Student: The target is an archaeal VapC family toxin from a type II toxin-antitoxin system.

Its sequence is: MPYVYDTYAVLEYLSGNRRYARYFEEDYGFLTVLNLMEVYYAVLTRFGEEAAEEAYSAAATFLLEFGEEDVKEAMKLRFKLRRRGLNISYADALGYHLSLKLKVKFLTGDIVFKGLENVKFVR

The starting minibinder, 87 residues long, is: NDDEVDEDLIDFLRRVNERFSYGGESSLWVLLRRLGEAFDEDEAAVEAVDLDDEAGLRVVVRLLKKAQRRFKAFRDSATFGEWRRQR

A model of the two together, with the target as the first chain:
């Protein structure tokens, strides 16, 4: 089964966390431009621009496009979750929305998602 | 278990093709074009792919397997060697 990746999962995989290996090496996954933005920045601040360009190019092969309705639905989902005290980033709201729409699990290490439907929680 | 993973992926790709449009194109078509460019596939061959047919979807699967291998090779590169050693 394919996954929608959160940014944390991508960075943990790149940094050698074996708990994430199968989701990138045996299963498939997809991400959004918001995840690419975060990966670029995280790699840029640690390893500089050349490494960040390489990370972006490599991760972009998993890029899944979304439409204006997805933006609106993701923000409504974020608003609903915030009212329950569950504070998630914009990138995670979009990724989680896409996972629900496409009936694949959202792969995340953020404890906020533990116990939500349609989540593969890995920490 | 590779056959189950591939069938799940095919089902997902069908859902992307049926449910996602962007600017009048399916998101699956955009994905295929991006993958074709990333791996230097012949443009005419990519344009000829029929995404409503399982054979066409398996072209996308083949390219996603290339993407998976490339990402692992990138992870294993010297760029992240120091990061991995610190874990």
């Amino acid at each position: 089964m394919p996954y929608v990746y959160d940014t944390y999962a991508v960075l943990e995989y790149l940094s050698g966390n074996r708990r994430y290996a199968r989701y990138f090496e045996e299963d498939y996954g997809f991400l959004t431009v918001l995840n690419l933005m975060e990966v670029y920045y995280a790699v840029l601040t640690r390893f500089g621009e050349e490494a960040a360009e390489e990370a972006y190019s490599a991760a972009a092969t998993f890029l899944l496009e979304f439409g204006e309705e997805d933006v609106k639905e993701a923000m409504k989902l974020r608003f609903k979750l915030r009212r329950r005290g569950l504070n998630i980033s914009y990138a995670d709201a979009l990724g989680y929305h896409l996972s629900l729409k496409l009936k694949v699990k959202f792969l995340t290490g953020d404890i906020v998602f533990k116990g939500l439907e349609n989540v593969k929680f890995v920490r | 278990n590779d056959d189950e993973v591939d069938e799940d992926l095919i089902d997902f790709l069908r859902r992307v093709n049926e449910r996602f449009s962007y600017g009048g194109e399916s998101s699956l078509w955009v994905l295929l074009r991006r993958l074709g460019e990333a791996f230097d596939e012949d443009e005419a061959a990519v344009e000829a792919v029929d995404l409503d047919d399982e054979a066409g979807l398996r072209v996308v699967v083949r390219l996603l397997k290339k993407a998976q291998r490339r990402f692992k090779a990138f992870r294993d590169s010297a760029t992240f060697g120091e990061w991995r050693r610190q874990r």

What site does it cover?

Tutor: A broad surface of helices, strands and loops. The target offers nonpolar patches around L14 and F62, Y28 and F30, and L98 and L102, bordered by acidic residues such as E12, E25 and E65. All structures and outcomes here are computed, not measured, with each effect coming from a comparison of scores for predicted interfaces.

Student: How does the first trial, R34→F + R87→L, fare?

Tutor: It is predicted to diminish binding, so the starting design stays. Binder R34 forms a salt bridge with target E65, whereas F34 lies against target A60. Binder R87 pairs with target E12 and hydrogen-bonds to S15, whereas L87 merely rests on S15. Losing these polar links is a plausible cause, though the cost cannot be assigned to either swap.

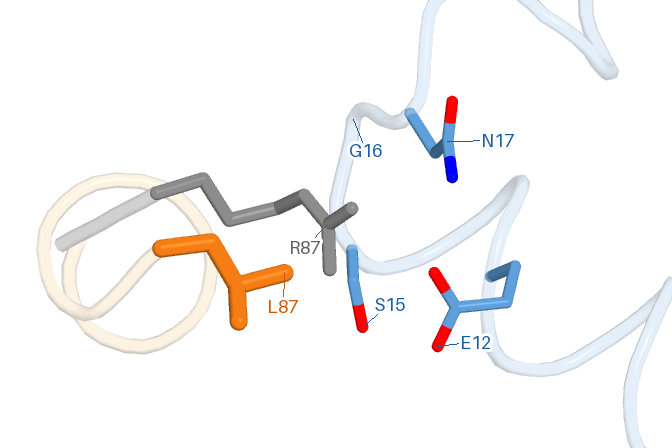
R87→L near target E12, S15, G16 and N17, with the old side chain gray, the new one orange and target residues blue. Throughout, dashed lines are the polar contacts of just the one model drawn; the description keeps to bonds found in a majority of the models.

Student: What about Q68→R + F74→L?

Tutor: Predicted affinity increases, and this becomes the best design so far. Like glutamine, R68 hydrogen-bonds to the target backbone around E25 and D27, but its longer chain also lies along E26 and Y28. L74 keeps the phenylalanine's contacts with target L14, E54 and A55, giving up A58. Elsewhere, binder D6 gains a hydrogen bond to target Y28. Either swap, or both, could be responsible.

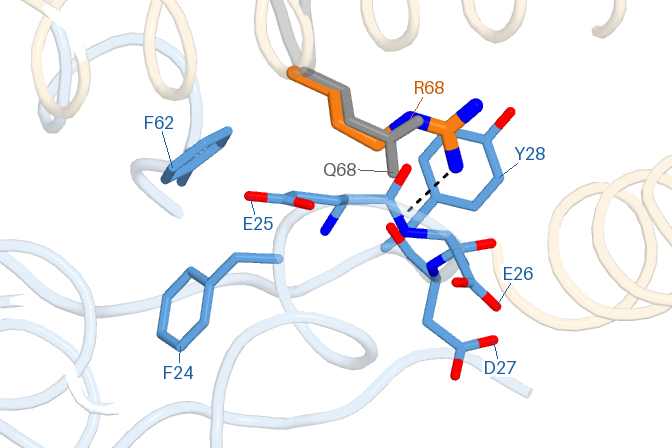
Q68→R beside target F24, E25, E26, D27 and Y28.

Student: Building on that, what does R34→K + R75→E do?

Tutor: Predicted binding is unchanged, so neither is kept. K34 still touches target L63 but lacks the salt bridge to E65. E75 stays against target Y13 and L14, trading a backbone hydrogen bond for a salt bridge with target R18, while sitting near the like-charged E25. Gains and losses may cancel.

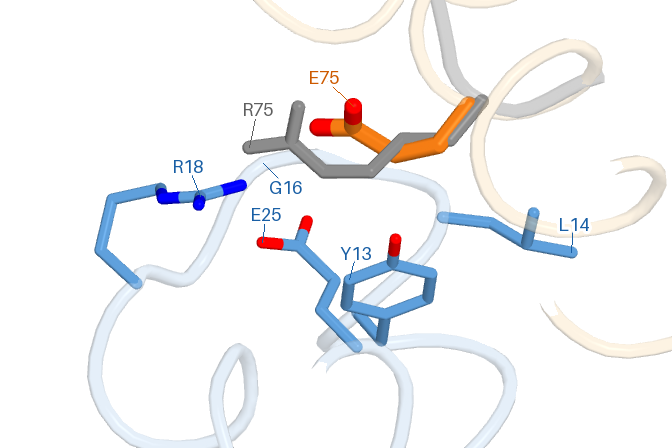
R75→E among target Y13, L14, R18 and E25.

Student: And L9→V, in the binder's first helix?

Tutor: The two are about level by the score, and leucine stays. The shorter valine reaches target P2 and Y28 but not F30. Binder F12 and L64 also cover that ring, which may make the loss tolerable.

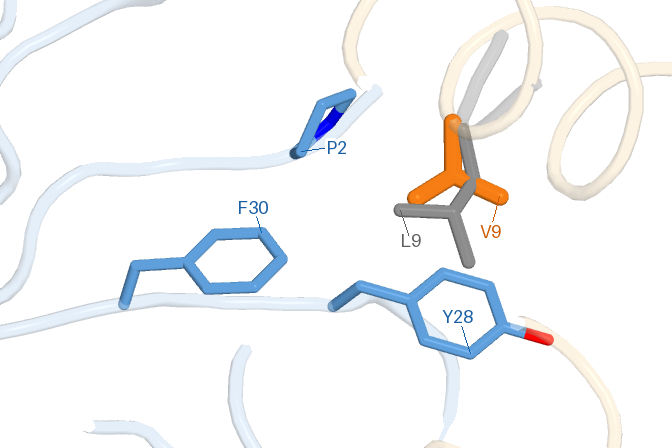
L9→V next to target P2, Y28 and F30.

Student: What happens with R68→I?

Tutor: Predicted affinity holds steady, and R68 is retained. Isoleucine touches target E25 and Y28, but its side chain cannot hydrogen-bond to the backbone there. Those bonds seem dispensable, although a new salt bridge from binder R75 to target E25 may compensate.

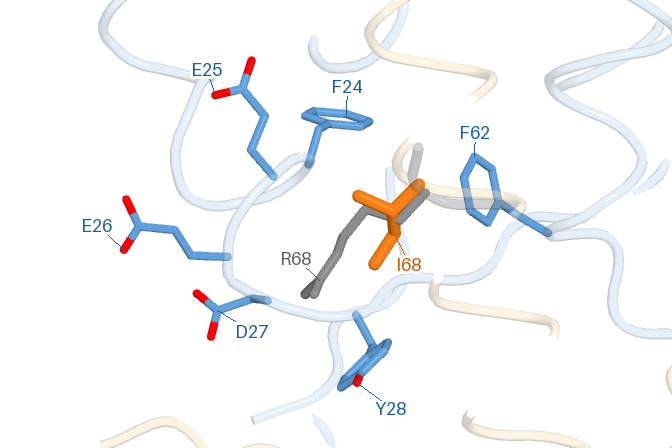
R68→I alongside the target stretch from F24 to Y28.

Student: How about R15→L?

Tutor: By the model, it is about as likely to bind, so it is not adopted. Arginine's hydrogen bond to the backbone of target L102 gives way to nonpolar contact with the same residue, apparently an even trade.

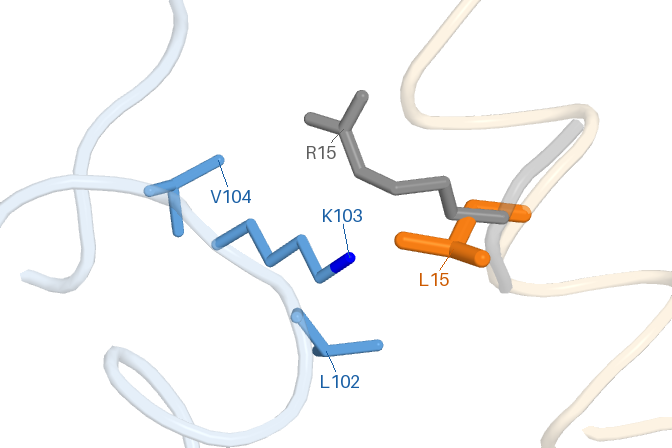
R15→L near target L102, K103 and V104.

Student: What does R75→Q give?

Tutor: No real change in predicted binding, so arginine remains. Glutamine preserves both the hydrogen bond to the backbone of target Y13 and the contact with Y13 and L14, suggesting that positive charge is unnecessary here.

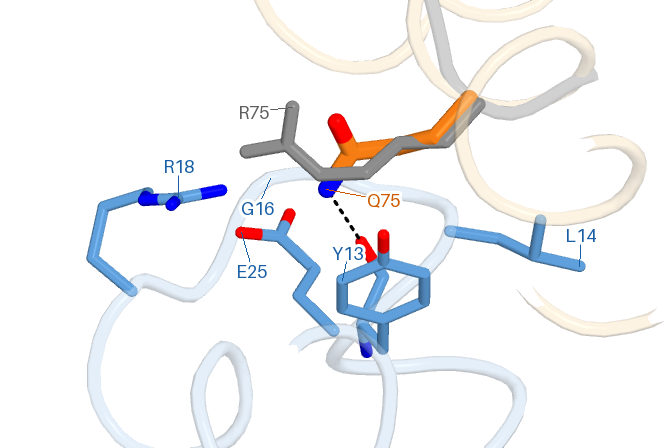
R75→Q with target Y13, L14, R18 and E25.

Student: And R75→V at the same position?

Tutor: It too is level by the score and is set aside. Valine loses the hydrogen bond yet still sits against target Y13 and L14. Every residue tried here keeps that contact, so it may matter more than charge or polarity.

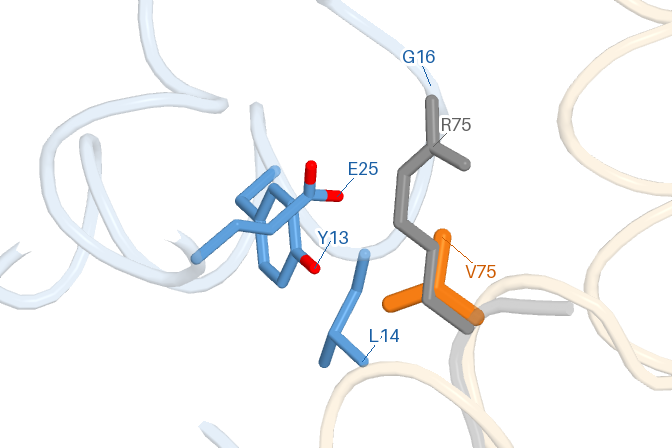
R75→V beside target Y13, L14, G16 and E25.

Student: What comes of V5→D?

Tutor: Predicted affinity is essentially the same, and V5 stays. Valine leans on target Y28, while aspartate only grazes target M1 and E26. This contact near the binder's tip appears to contribute little.

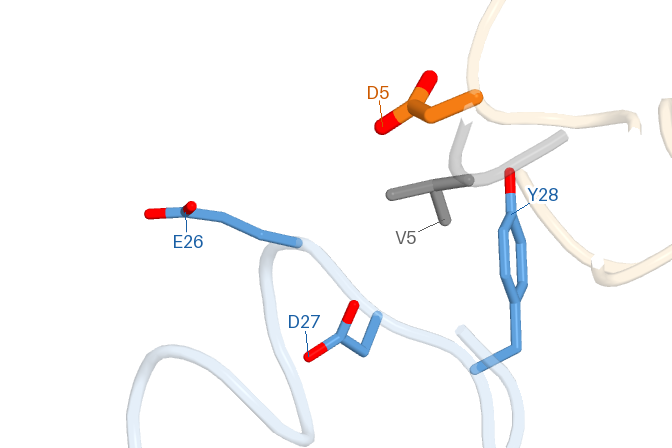
V5→D near target E26, D27 and Y28.

Student: How does the trial of F71→I turn out?

Tutor: Predicted binding is unchanged, and phenylalanine is kept. Its ring, on the binder's fourth helix, nestles among target V10, Y13, L14, F24, A58, A59 and F62. Isoleucine no longer reaches V10, F24 or A59. The contacts do not explain why that costs so little, though the side chain remains hydrophobic.

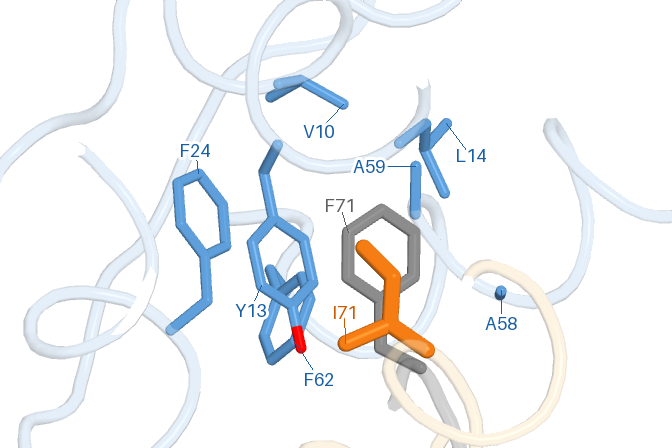
F71→I amid target V10, Y13, L14, F24, A58, A59 and F62.

Student: What about L74→K, a turn along that helix?

Tutor: It is neither superior nor inferior by the score, so L74 remains. Lysine gives up target L14 and A55, but touches A58 and forms a salt bridge with E54. The position lies between nonpolar and acidic surface, which may let either chemistry serve.

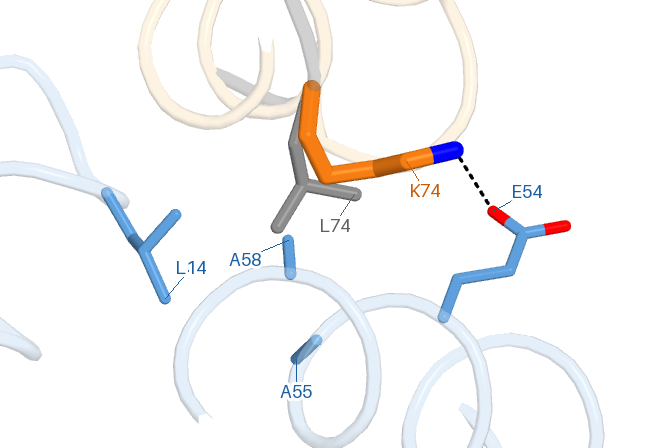
L74→K beside target L14, E54, A55 and A58.

Student: And D8→S?

Tutor: Predicted affinity stays about where it is, and the swap is not carried forward. Serine, like aspartate, touches target M1 and hydrogen-bonds to its backbone, so a small neutral polar group seems sufficient.

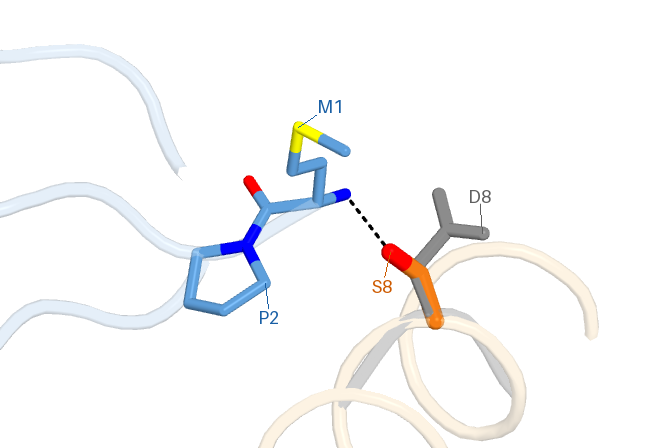
D8→S next to target M1 and P2.

Student: What does F20→L do, in the loop after the binder's first helix?

Tutor: It is predicted to boost binding, and it joins the best design so far. Leucine keeps contact with target L64, E65, F66, L98 and K101, while letting go of D70 and L102. Nearby, binder R19 gains backbone-mediated hydrogen bonds with target K101, and binder V16 reaches target L64. The smaller side chain may let its neighbours settle more snugly against the target.

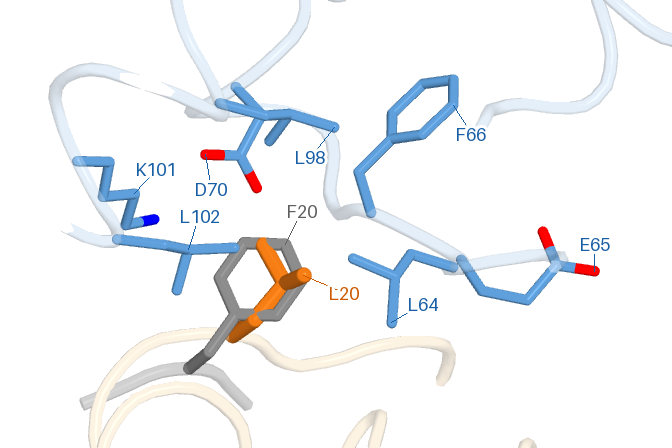
F20→L among target L64, E65, F66, D70, L98, K101 and L102.

Student: From there, how does L31→A + R84→E compare?

Tutor: It is about equally likely to bind, by the model, and neither swap is kept. Binder L31 only skims the target around L63, so alanine has little to lose. E84 retains arginine's contact with target G16 but not S15. Both positions look peripheral.

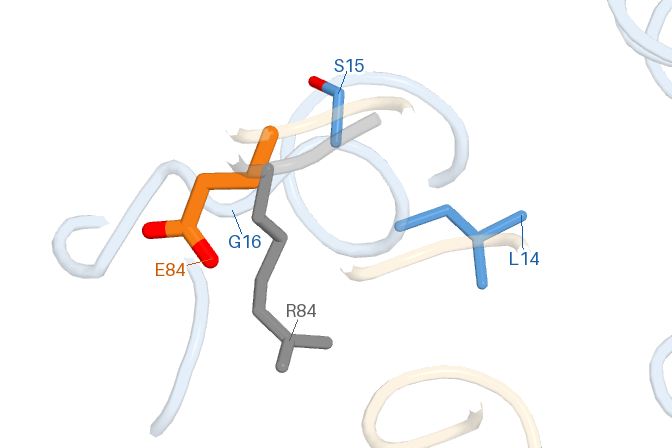
R84→E near target L14, S15 and G16.

Student: What is the result of R87→K?

Tutor: Predicted binding is unchanged, leaving R87 in place. Lysine reproduces the salt bridge to target E12 and the hydrogen bond to S15. That fits a preference for positive charge here, though leucine appears only in a paired trial, so the need is unproven.

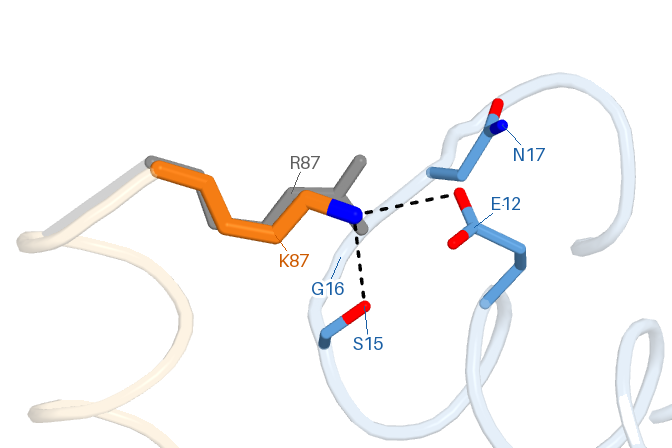
R87→K with target E12, S15, G16 and N17.

Student: And V5→A + A38→E?

Tutor: The pair ties by the score and is not adopted. Alanine barely reaches target Y28, where valine rests. On the binder's second helix, E38 extends to target T61 and hydrogen-bonds to S57, whereas A38 just brushes T61. The effects may be small or may offset each other.

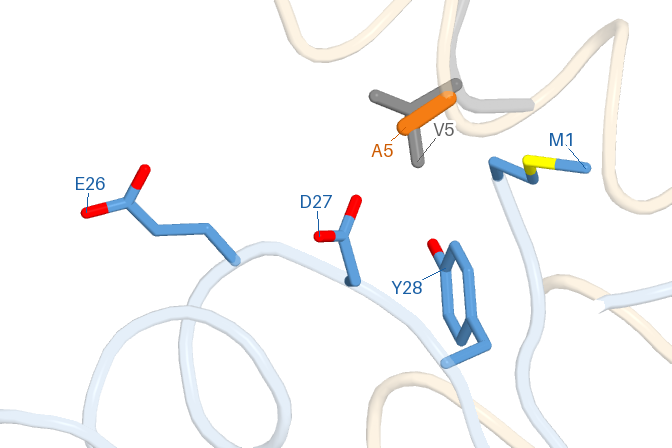
V5→A beside target M1, E26, D27 and Y28.

Student: How about V30→H + K72→I?

Tutor: Predicted affinity hardly moves, so both are left out. H30 touches target E65 as valine does, and I72 touches target E25 as lysine does. Binder K72 has no salt bridge to lose in the best design so far, which may explain why its charge is not missed.

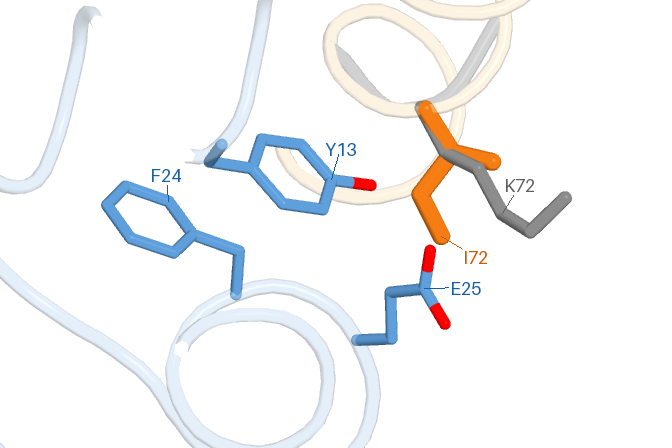
K72→I near target Y13, F24 and E25.

Student: Which design is best overall?

Tutor: The one carrying F20→L + Q68→R + F74→L, which is far superior to the start by the score.

Its sequence is: NDDEVDEDLIDFLRRVNERLSYGGESSLWVLLRRLGEAFDEDEAAVEAVDLDDEAGLRVVVRLLKKARRRFKALRDSATFGEWRRQR

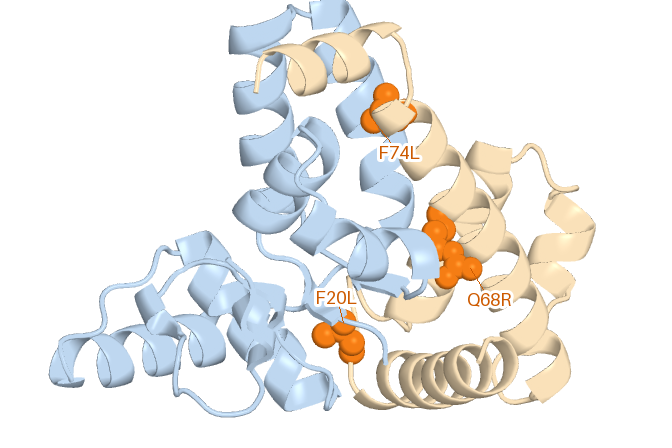
The whole final complex, with the target pale blue, the binder pale orange and side chains that differ from the start as orange spheres.

Student: So what does this target want from a binder?

Tutor: The predictions favor broad hydrophobic coverage with polar links at the edges. Binder L9, F12 and L64 cover the patch around target F30, while binder F71, L74, F80 and W83 cover the region around target L11 and L14. Several of these are never varied, so their importance is inferred from contacts alone.

Bigger is not always favored. The clearest preference is leucine over phenylalanine at binder position 20, and isoleucine suffices at 71. R68 with L74 is favored as a pair, although isoleucine at 68 or lysine at 74 does about as well. Binder positions 5, 8, 15 and 75 tolerate varied chemistry. The predictions also favor keeping basic side chains at binder 34 and 87, near target E65 and E12, and avoiding hydrophobic replacements at both together.